The target is an HTH marR-type domain-containing protein from Pseudomonadota.

Target sequence: MPEPREPQPPLKLIGHVHRGFQRMADQLLREQGFALGQLPVLMALKDGKPRSQAELARLAHVEQPSMAQLLARMERDGLVERVPDPEDGRSRLISLTTACRERMPKARGVMQALSAEALQGFSAEEVAVLGGLLSRLADSVDAMLERRLGD

Starting minibinder: PRSISSEDVRLIIGIFYLIMLIALREYRLLRREARRDGNPESREALRRFKRRAFRFFRRMSRIAYRLDDDGDAAAGFYSLLYLFLWILDDDVR

The predicted pose of the binder on its target:
């Protein structure tokens, strides 16, 4: 096989960088007692308003059985609790525990630091060029999806 | 009917993830300037950025909705969208 004359195709590099960051983000979140897949639930409940499992499934764009399994794991881990629904026994309302709320700010700070580190060695001009090119690529992909997913 | 491979889904997520990462850096810089400076130009730059970020979020949501019916790819997109929102969820009052 002939030796490549140029760097790896940019599309392969995009996937590699994304997967690497996702693994690091999830690992760091787990060290703080969270997981990446819990974020839709955490964000929906952050304001203190209890919500039903069905509402959380809708907000997270997952099926009810998947949300039920996620919430069971989060309850086991002390992140959420179930509270009575004063209006209806059909629905169980979910709320964040006090322990969860107290741990979230540090975890958010860790995620902010990780995201900031990724571009630390780039100038503002380099970041602007990269962002423009990625936006154009995203537009191209959007147009491709429109044609392929059926009109 | 056409289908989208899991490899294609991961690539699409990667593109939007990188755009989001760049947006987070810009947000942090603009917020710092708006908090330190307070002049109308700095606040307008932050407002323009927030409008762009909102359009990007809607676009990612639309794409995630269309990616597949089994939910795994959509859940992946929503996890990343919520990470983005969580980092941006800053009290700038």
């Amino acid at each position: 096989m002939p030796e490549p004359r140029e760097p790896q195709p940019p599309l392969k590099l995009i996937g590699h960088v994304h997967r690497g960051f996702q693994r690091m983000a999830d690992q760091l979140l787990r060290e703080q007692g969270f997981a990446l897949g819990q974020l839709p639930v955490l964000m929906a409940l952050k304001d203190g308003k209890p919500r039903s499992q069905a509402e959380l499934a809708r907000l997270a764009h997952v099926e009810q059985p998947s949300m039920a399994q996620l919430l069971a794991r989060m309850e086991r881990d002390g992140l959420v609790e179930r509270v009575p629904d004063p209006e209806d026994g059909r629905s169980r309302l979910i709320s964040l525990t006090t322990a969860c709320r107290e741990r979230m700010p540090k975890a958010r700070g860790v995620m902010q630091a990780l995201s900031a580190e990724a571009l630390q060695g780039f100038s503002a001009e380099e970041v602007a060029v990269l962002g423009g090119l990625l936006s154009r690529l995203a537009d191209s992909v959007d147009a491709m999806l429109e044609r392929r997913l059926g009109d | 009917p056409r289908s989208i491979s899991s490899e294609d889904v991961r690539l699409i997520i990667g593109i939007f993830y990188l755009i989001m990462l760049i947006a987070l850096r810009e947000y942090r810089l603009l917020r710092r300037e708006a908090r330190r400076d307070g002049n109308p130009e700095s606040r307008e730059a932050l407002r323009r950025f927030k409008r762009r970020a909102f359009r990007f979020f809607r676009r990612m949501s639309r794409i995630a909705y269309r990616l597949d019916d089994d939910g795994d790819a959509a859940a992946g997109f929503y996890s990343l969208l919520y990470l983005f929102l969580w980092i941006l969820d800053d009290d700038v009052r």

All structures and changes in binding described here are computational predictions, not laboratory measurements.

## Variant 1: I13M

The template, meaning the best design so far, is initially the starting minibinder. Its I13, in helix 1, rests against the target's H18. I13M is computed to be neutral. Methionine keeps the contact, suggesting that either nonpolar shape fits.

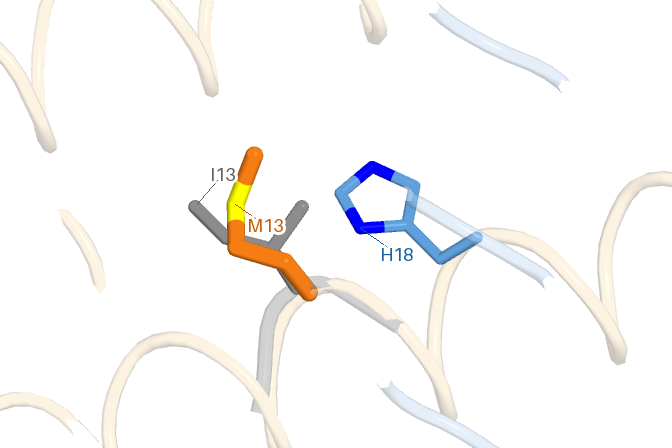
I13M beside the target's H18, with the old side chain gray, the new one orange and target residues blue. In every panel, a dashed line is a polar contact in that particular model; some don't hold up in repeat predictions, and the text doesn't count them.

## Variant 2: P1S

P1S replaces the binder's N-terminal proline, which has no stable contact with the target. The ranking is essentially unchanged. Serine finds no partner either.

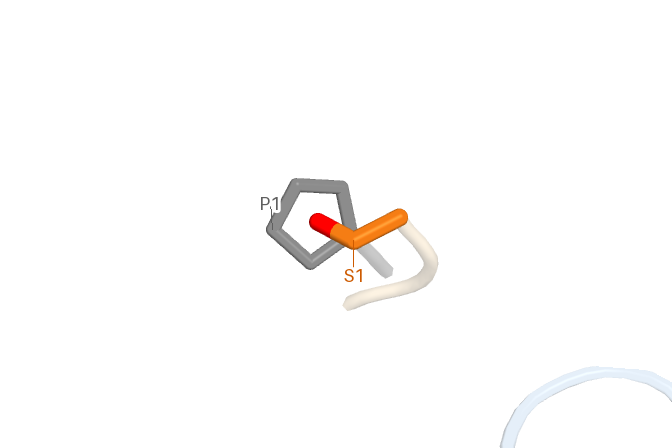
P1S, with the old binder laid onto the new pose and no target residue close enough to draw.

## Variant 3: D89Q

The binder's loop residue D89 forms a salt bridge with the target's K46 and a backbone hydrogen bond to its R108. The calculation is indifferent to D89Q. Glutamine only grazes these residues and M43, so the charge pair appears dispensable.

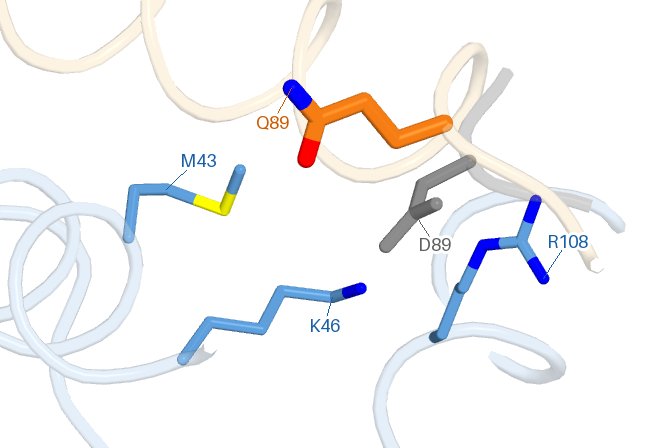
D89Q with the target's M43, K46 and R108.

## Variant 4: I4F

I4F enlarges a binder loop residue lying against the target's L145 and L149. The variant ranks level with the template. Phenylalanine meets the target's L145 and R148, while the binder's R66 loses a salt bridge; the added bulk brings no evident benefit.

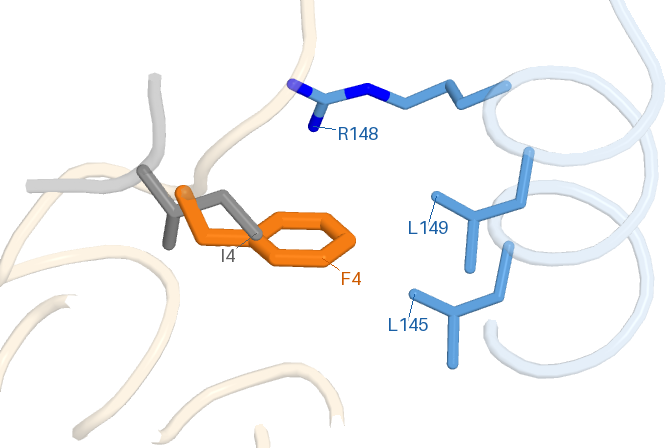
I4F with the target's L145, R148 and L149.

## Variant 5: P1S and R25A

P1S returns alongside R25A. In binder helix 1, R25 hydrogen-bonds to the backbone of the target's L119 and F122 and lies against L119 and V127. The pair is computed to be unfavorable. Alanine hardly reaches the target and cannot make those bonds. Since P1S alone is neutral, losing arginine is the likely cause.

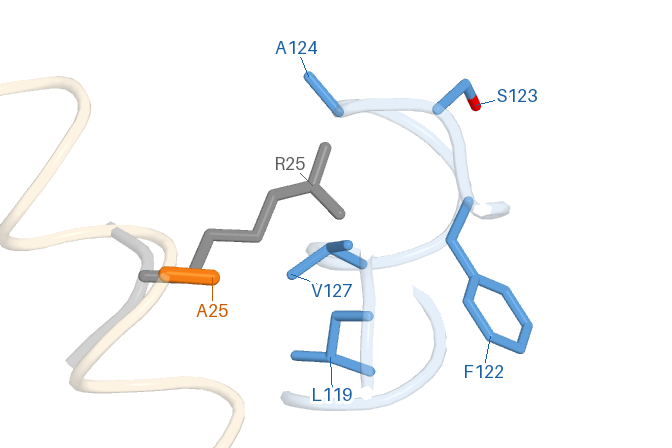
R25A with the target's L119, F122 and V127.

## Variant 6: S79N

S79, in binder helix 3, touches the target's L36. S79N leaves the ranking about where it is. Asparagine keeps that contact, so a somewhat larger polar residue seems to fit.

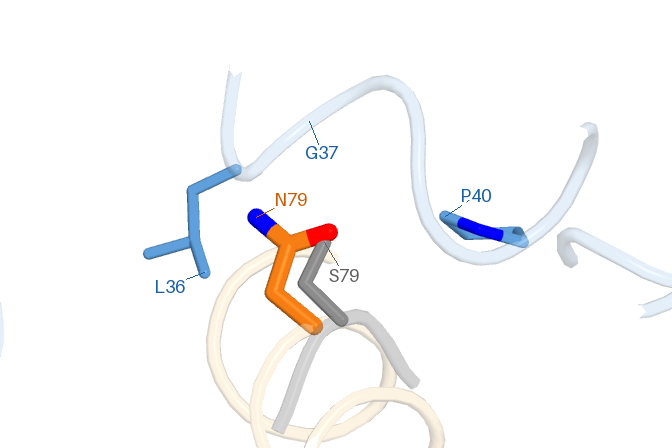
S79N with the target's L36, G37 and P40.

## Variant 7: Y17T and I22V

Both mutations shrink side chains in binder helix 1. Y17 contacts the target's H18 and F21, and I22 its V127, L130 and G131. The variant ranks higher and becomes the template.

Threonine hydrogen-bonds to the target's H18 and still touches F21, while valine keeps isoleucine's partners and adds L119. The binder's F84 also reaches the target's F21. Smaller residues may let the helix settle better, though neither mutation is tested alone.

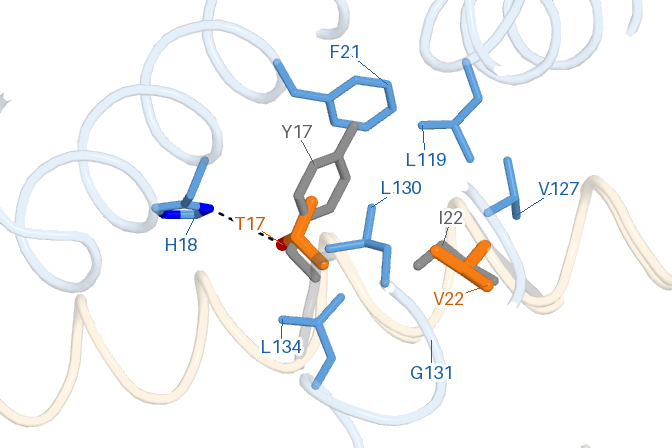
Y17T and I22V with the target's H18, F21, L119, V127, L130 and G131.

## Variant 8: R2E and G14A

The binder's R2 hydrogen-bonds to the backbone of the target's R148 and also touches L149; G14, in helix 1, skims the target's I14 and H18. Together, R2E and G14A are computed to be neutral. Glutamate largely loses contact, while alanine meets I14 and H18 more fully. The effects may be small or may cancel.

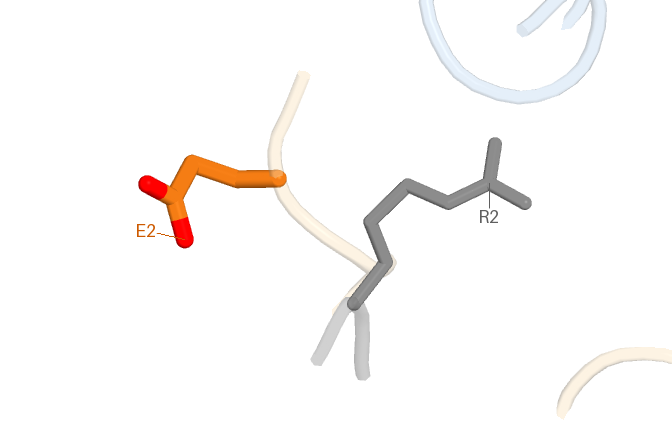
R2E, with the old binder laid onto the new pose and no target residue close enough to draw.

## Variant 9: L21A and Y82K

The binder's L21, in helix 1, lies against the target's F21, S115 and A118. Y82, in helix 3, covers the target's L39, P40 and M43 and hydrogen-bonds to its L59 backbone. The combination of L21A and Y82K is strongly disfavored by the calculation.

Alanine has only a backbone hydrogen bond to the target's S115, and the binder's R28 loses its bond to that serine. Lysine keeps tyrosine's nonpolar partners but loses the hydrogen bond. Lost packing at 21, a charge against a hydrophobic surface at 82, or both could be responsible.

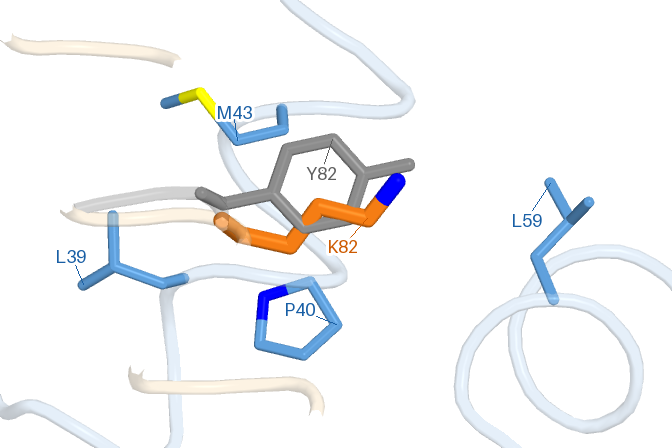
Y82K with the target's L39, P40, M43 and L59.

## Variant 10: A75Q and Y78I

In binder helix 3, A75 has no persistent partner, and Y78 touches and hydrogen-bonds to the target's H61. A75Q with Y78I is computed to be favorable, and both enter the template.

Glutamine reaches the target's V62, isoleucine meets its A60, and the binder's Y65 gains a hydrogen bond to the target's R58 backbone. Broader coverage of this stretch may explain the gain, which cannot be assigned to either mutation.

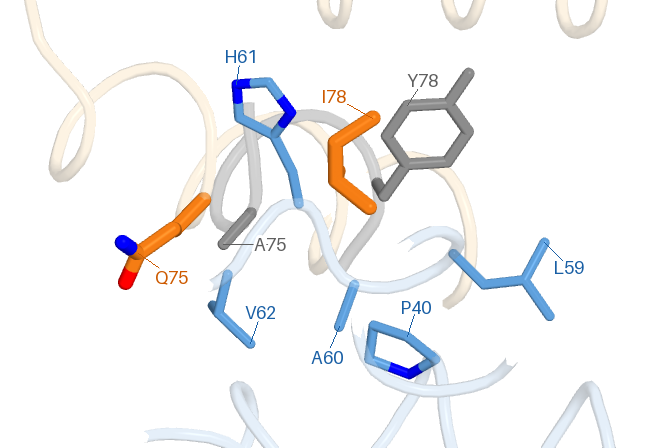
A75Q and Y78I with the target's A60, H61 and V62.

## Variant 11: G14S and Y82F

The binder's G14 brushes the target's I14 and H18, while Y82 covers its L39, P40 and M43. G14S with Y82F ranks about the same as the template. Serine fits against both of glycine's neighbors, and phenylalanine keeps all of tyrosine's. The tyrosine hydroxyl seems unnecessary, unless opposing effects cancel.

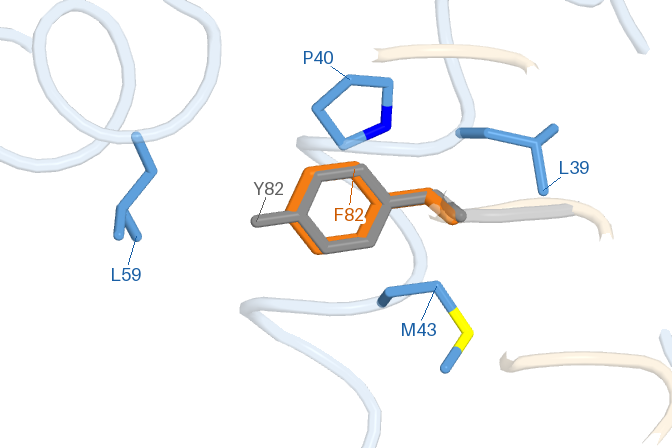
Y82F with the target's L39, P40 and M43.

## Variant 12: Y65F and G76Q

Y65, in binder helix 2, hydrogen-bonds to the target's R58 backbone and contacts R58, L59 and H61. G76, in helix 3, grazes the target's Q22. Y65F with G76Q makes no clear difference to the calculation. Phenylalanine retains only H61, while glutamine hydrogen-bonds to Q22, perhaps compensating.

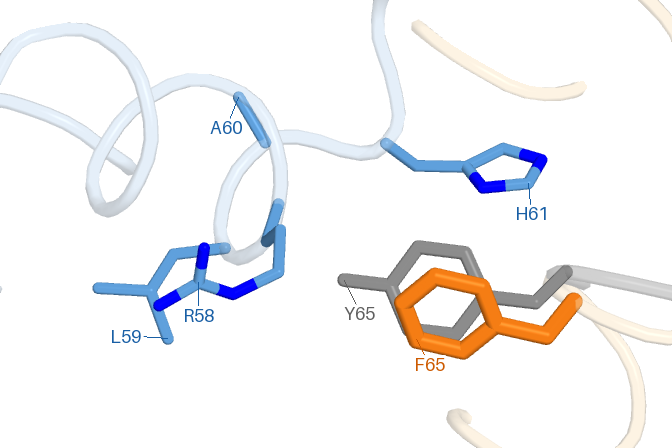
Y65F with the target's R58, L59 and H61.

## Variant 13: Y82N and D89S

Y82N replaces the binder's ring over the target's L39, P40 and M43, and D89S replaces the salt-bridge partner of its K46. The pair is computed to be neutral. Asparagine keeps all three contacts, while serine scarcely reaches K46. Apparently neither the ring nor the bridge is essential.

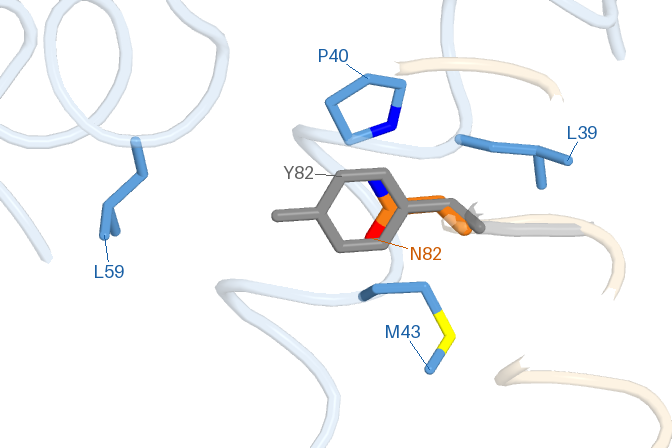
Y82N with the target's L39, P40 and M43.

## Variant 14: R25L

R25L puts leucine where the binder's arginine hydrogen-bonds to the backbone of the target's L119 and F122 and touches L119 and V127. The variant ranks lower. Leucine preserves the packing but neither bond. Taken with R25A, this suggests that arginine's ability to donate hydrogen bonds matters here.

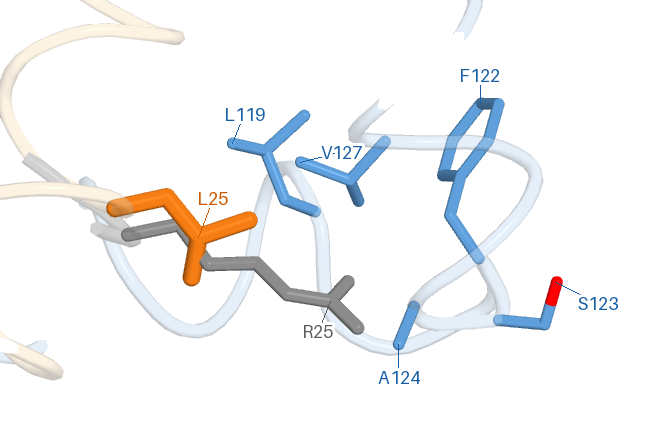
R25L with the target's L119, F122 and V127.

## Variant 15: Y65W and L88K

The binder's Y65 bonds to the target's R58 backbone and contacts R58, L59 and H61; L88, in helix 3, only skims the target's R108. Y65W with L88K is disfavored by the calculation. Tryptophan keeps just H61, and lysine stays marginally in touch with R108. A poorly fitting ring or repulsion between positive charges could contribute.

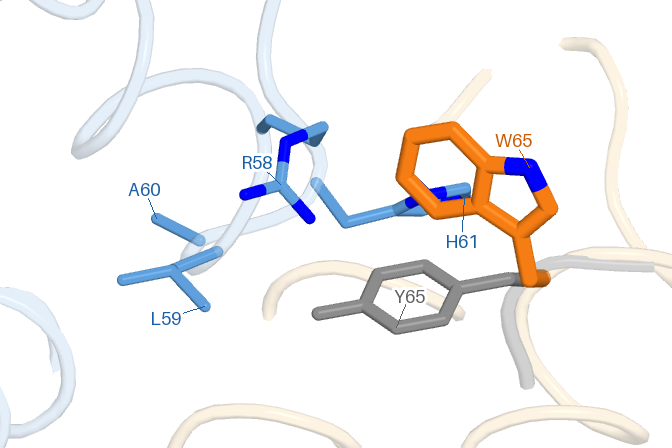
Y65W with the target's R58, L59 and H61.

## Variant 16: Y65H

Y65H alone replaces the binder's tyrosine against the target's R58, L59 and H61. It is computed to be favorable and joins the template. Histidine keeps the H61 contact and, unlike phenylalanine or tryptophan, the R58 backbone hydrogen bond. A compact polar ring may make that bond more comfortably, although the contacts alone do not explain the gain.

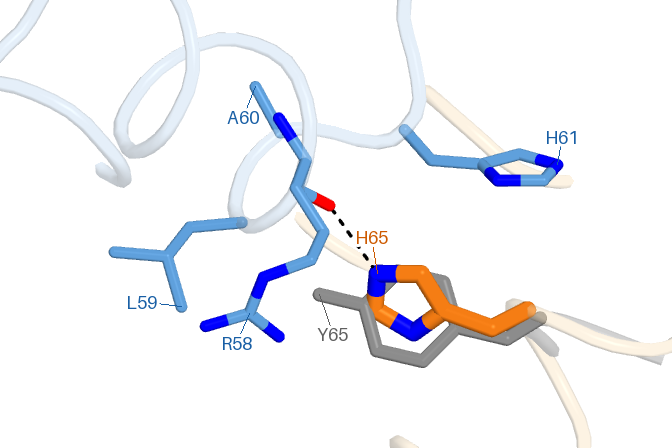
Y65H with the target's R58, L59 and H61.

## Variant 17: G14S

G14S adds a side chain where the binder's glycine lightly touches the target's I14 and H18. The variant ranks lower. Serine contacts both residues, which does not explain the decline. The earlier pairs containing G14A or G14S are neutral, so any cost may depend on the surrounding sequence.

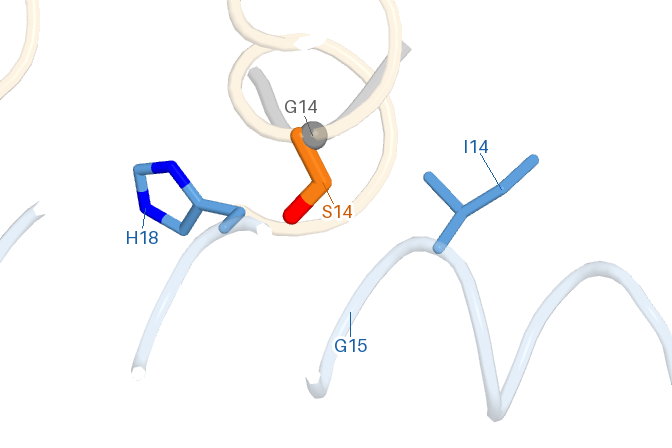
G14S with the target's I14, G15 and H18.

## Variant 18: P1S

In this template, the binder's P1 just brushes the target's R148. P1S is computed to be neutral. Serine has no lasting contact, consistent with a terminus that contributes little.

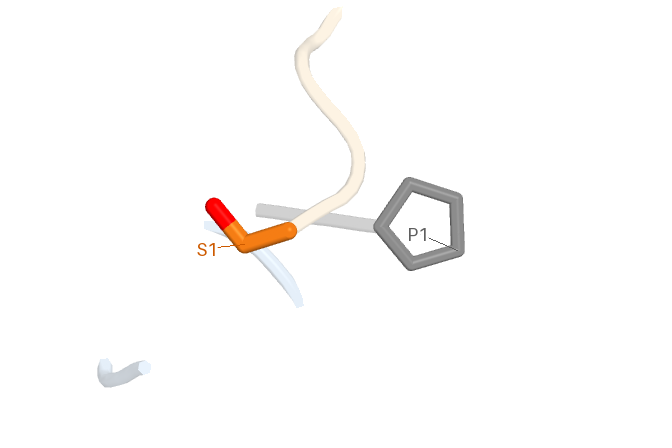
P1S, with no target residue close enough to draw.

## What the target wants

The best design is variant 16, carrying Y17T, I22V, Y65H, A75Q and Y78I. It ranks far higher than the start, and its interface is predicted with confidence.

Final minibinder: PRSISSEDVRLIIGIFTLIMLVALREYRLLRREARRDGNPESREALRRFKRRAFRFFRRMSRIAHRLDDDGDAAQGFISLLYLFLWILDDDVR

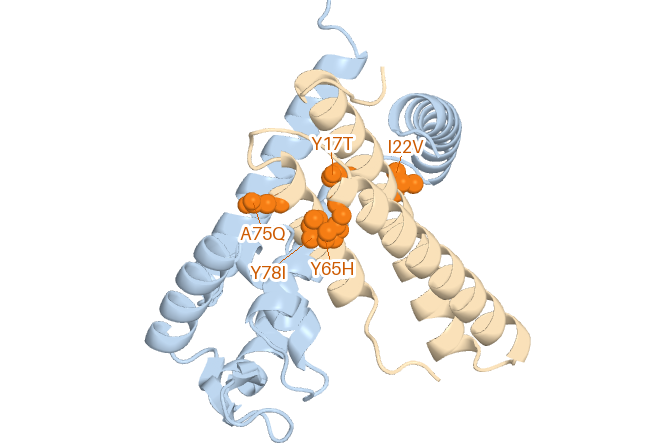
The final complex, with the target pale blue, the binder pale orange and side chains that differ from the start as orange spheres.

The modelled interface is largely hydrophobic. In binder helix 1, I12, I15, L18, I19 and L21 cover target residues including I14, F21, L134 and V141. In helix 3, L80, L83, W86 and I87 cover the target's L36, L39, M43 and M111. Most of these binder positions are never varied, so their importance is inferred from contacts.

The predictions favor arginine at binder position 25 and histidine at 65, both bonding to the target's backbone. They also favor two pairs: the smaller T17 and V22, facing the target's H18 and L130, and Q75 and I78, along its A60 to V62. Binder positions 1, 4, 13, 79 and 89 tolerate the replacements tried, and 82 accepts uncharged ones in paired variants.

The predictions argue against alanine or leucine at 25, serine at 14 in the final design, Y65W with L88K, and especially L21A with Y82K.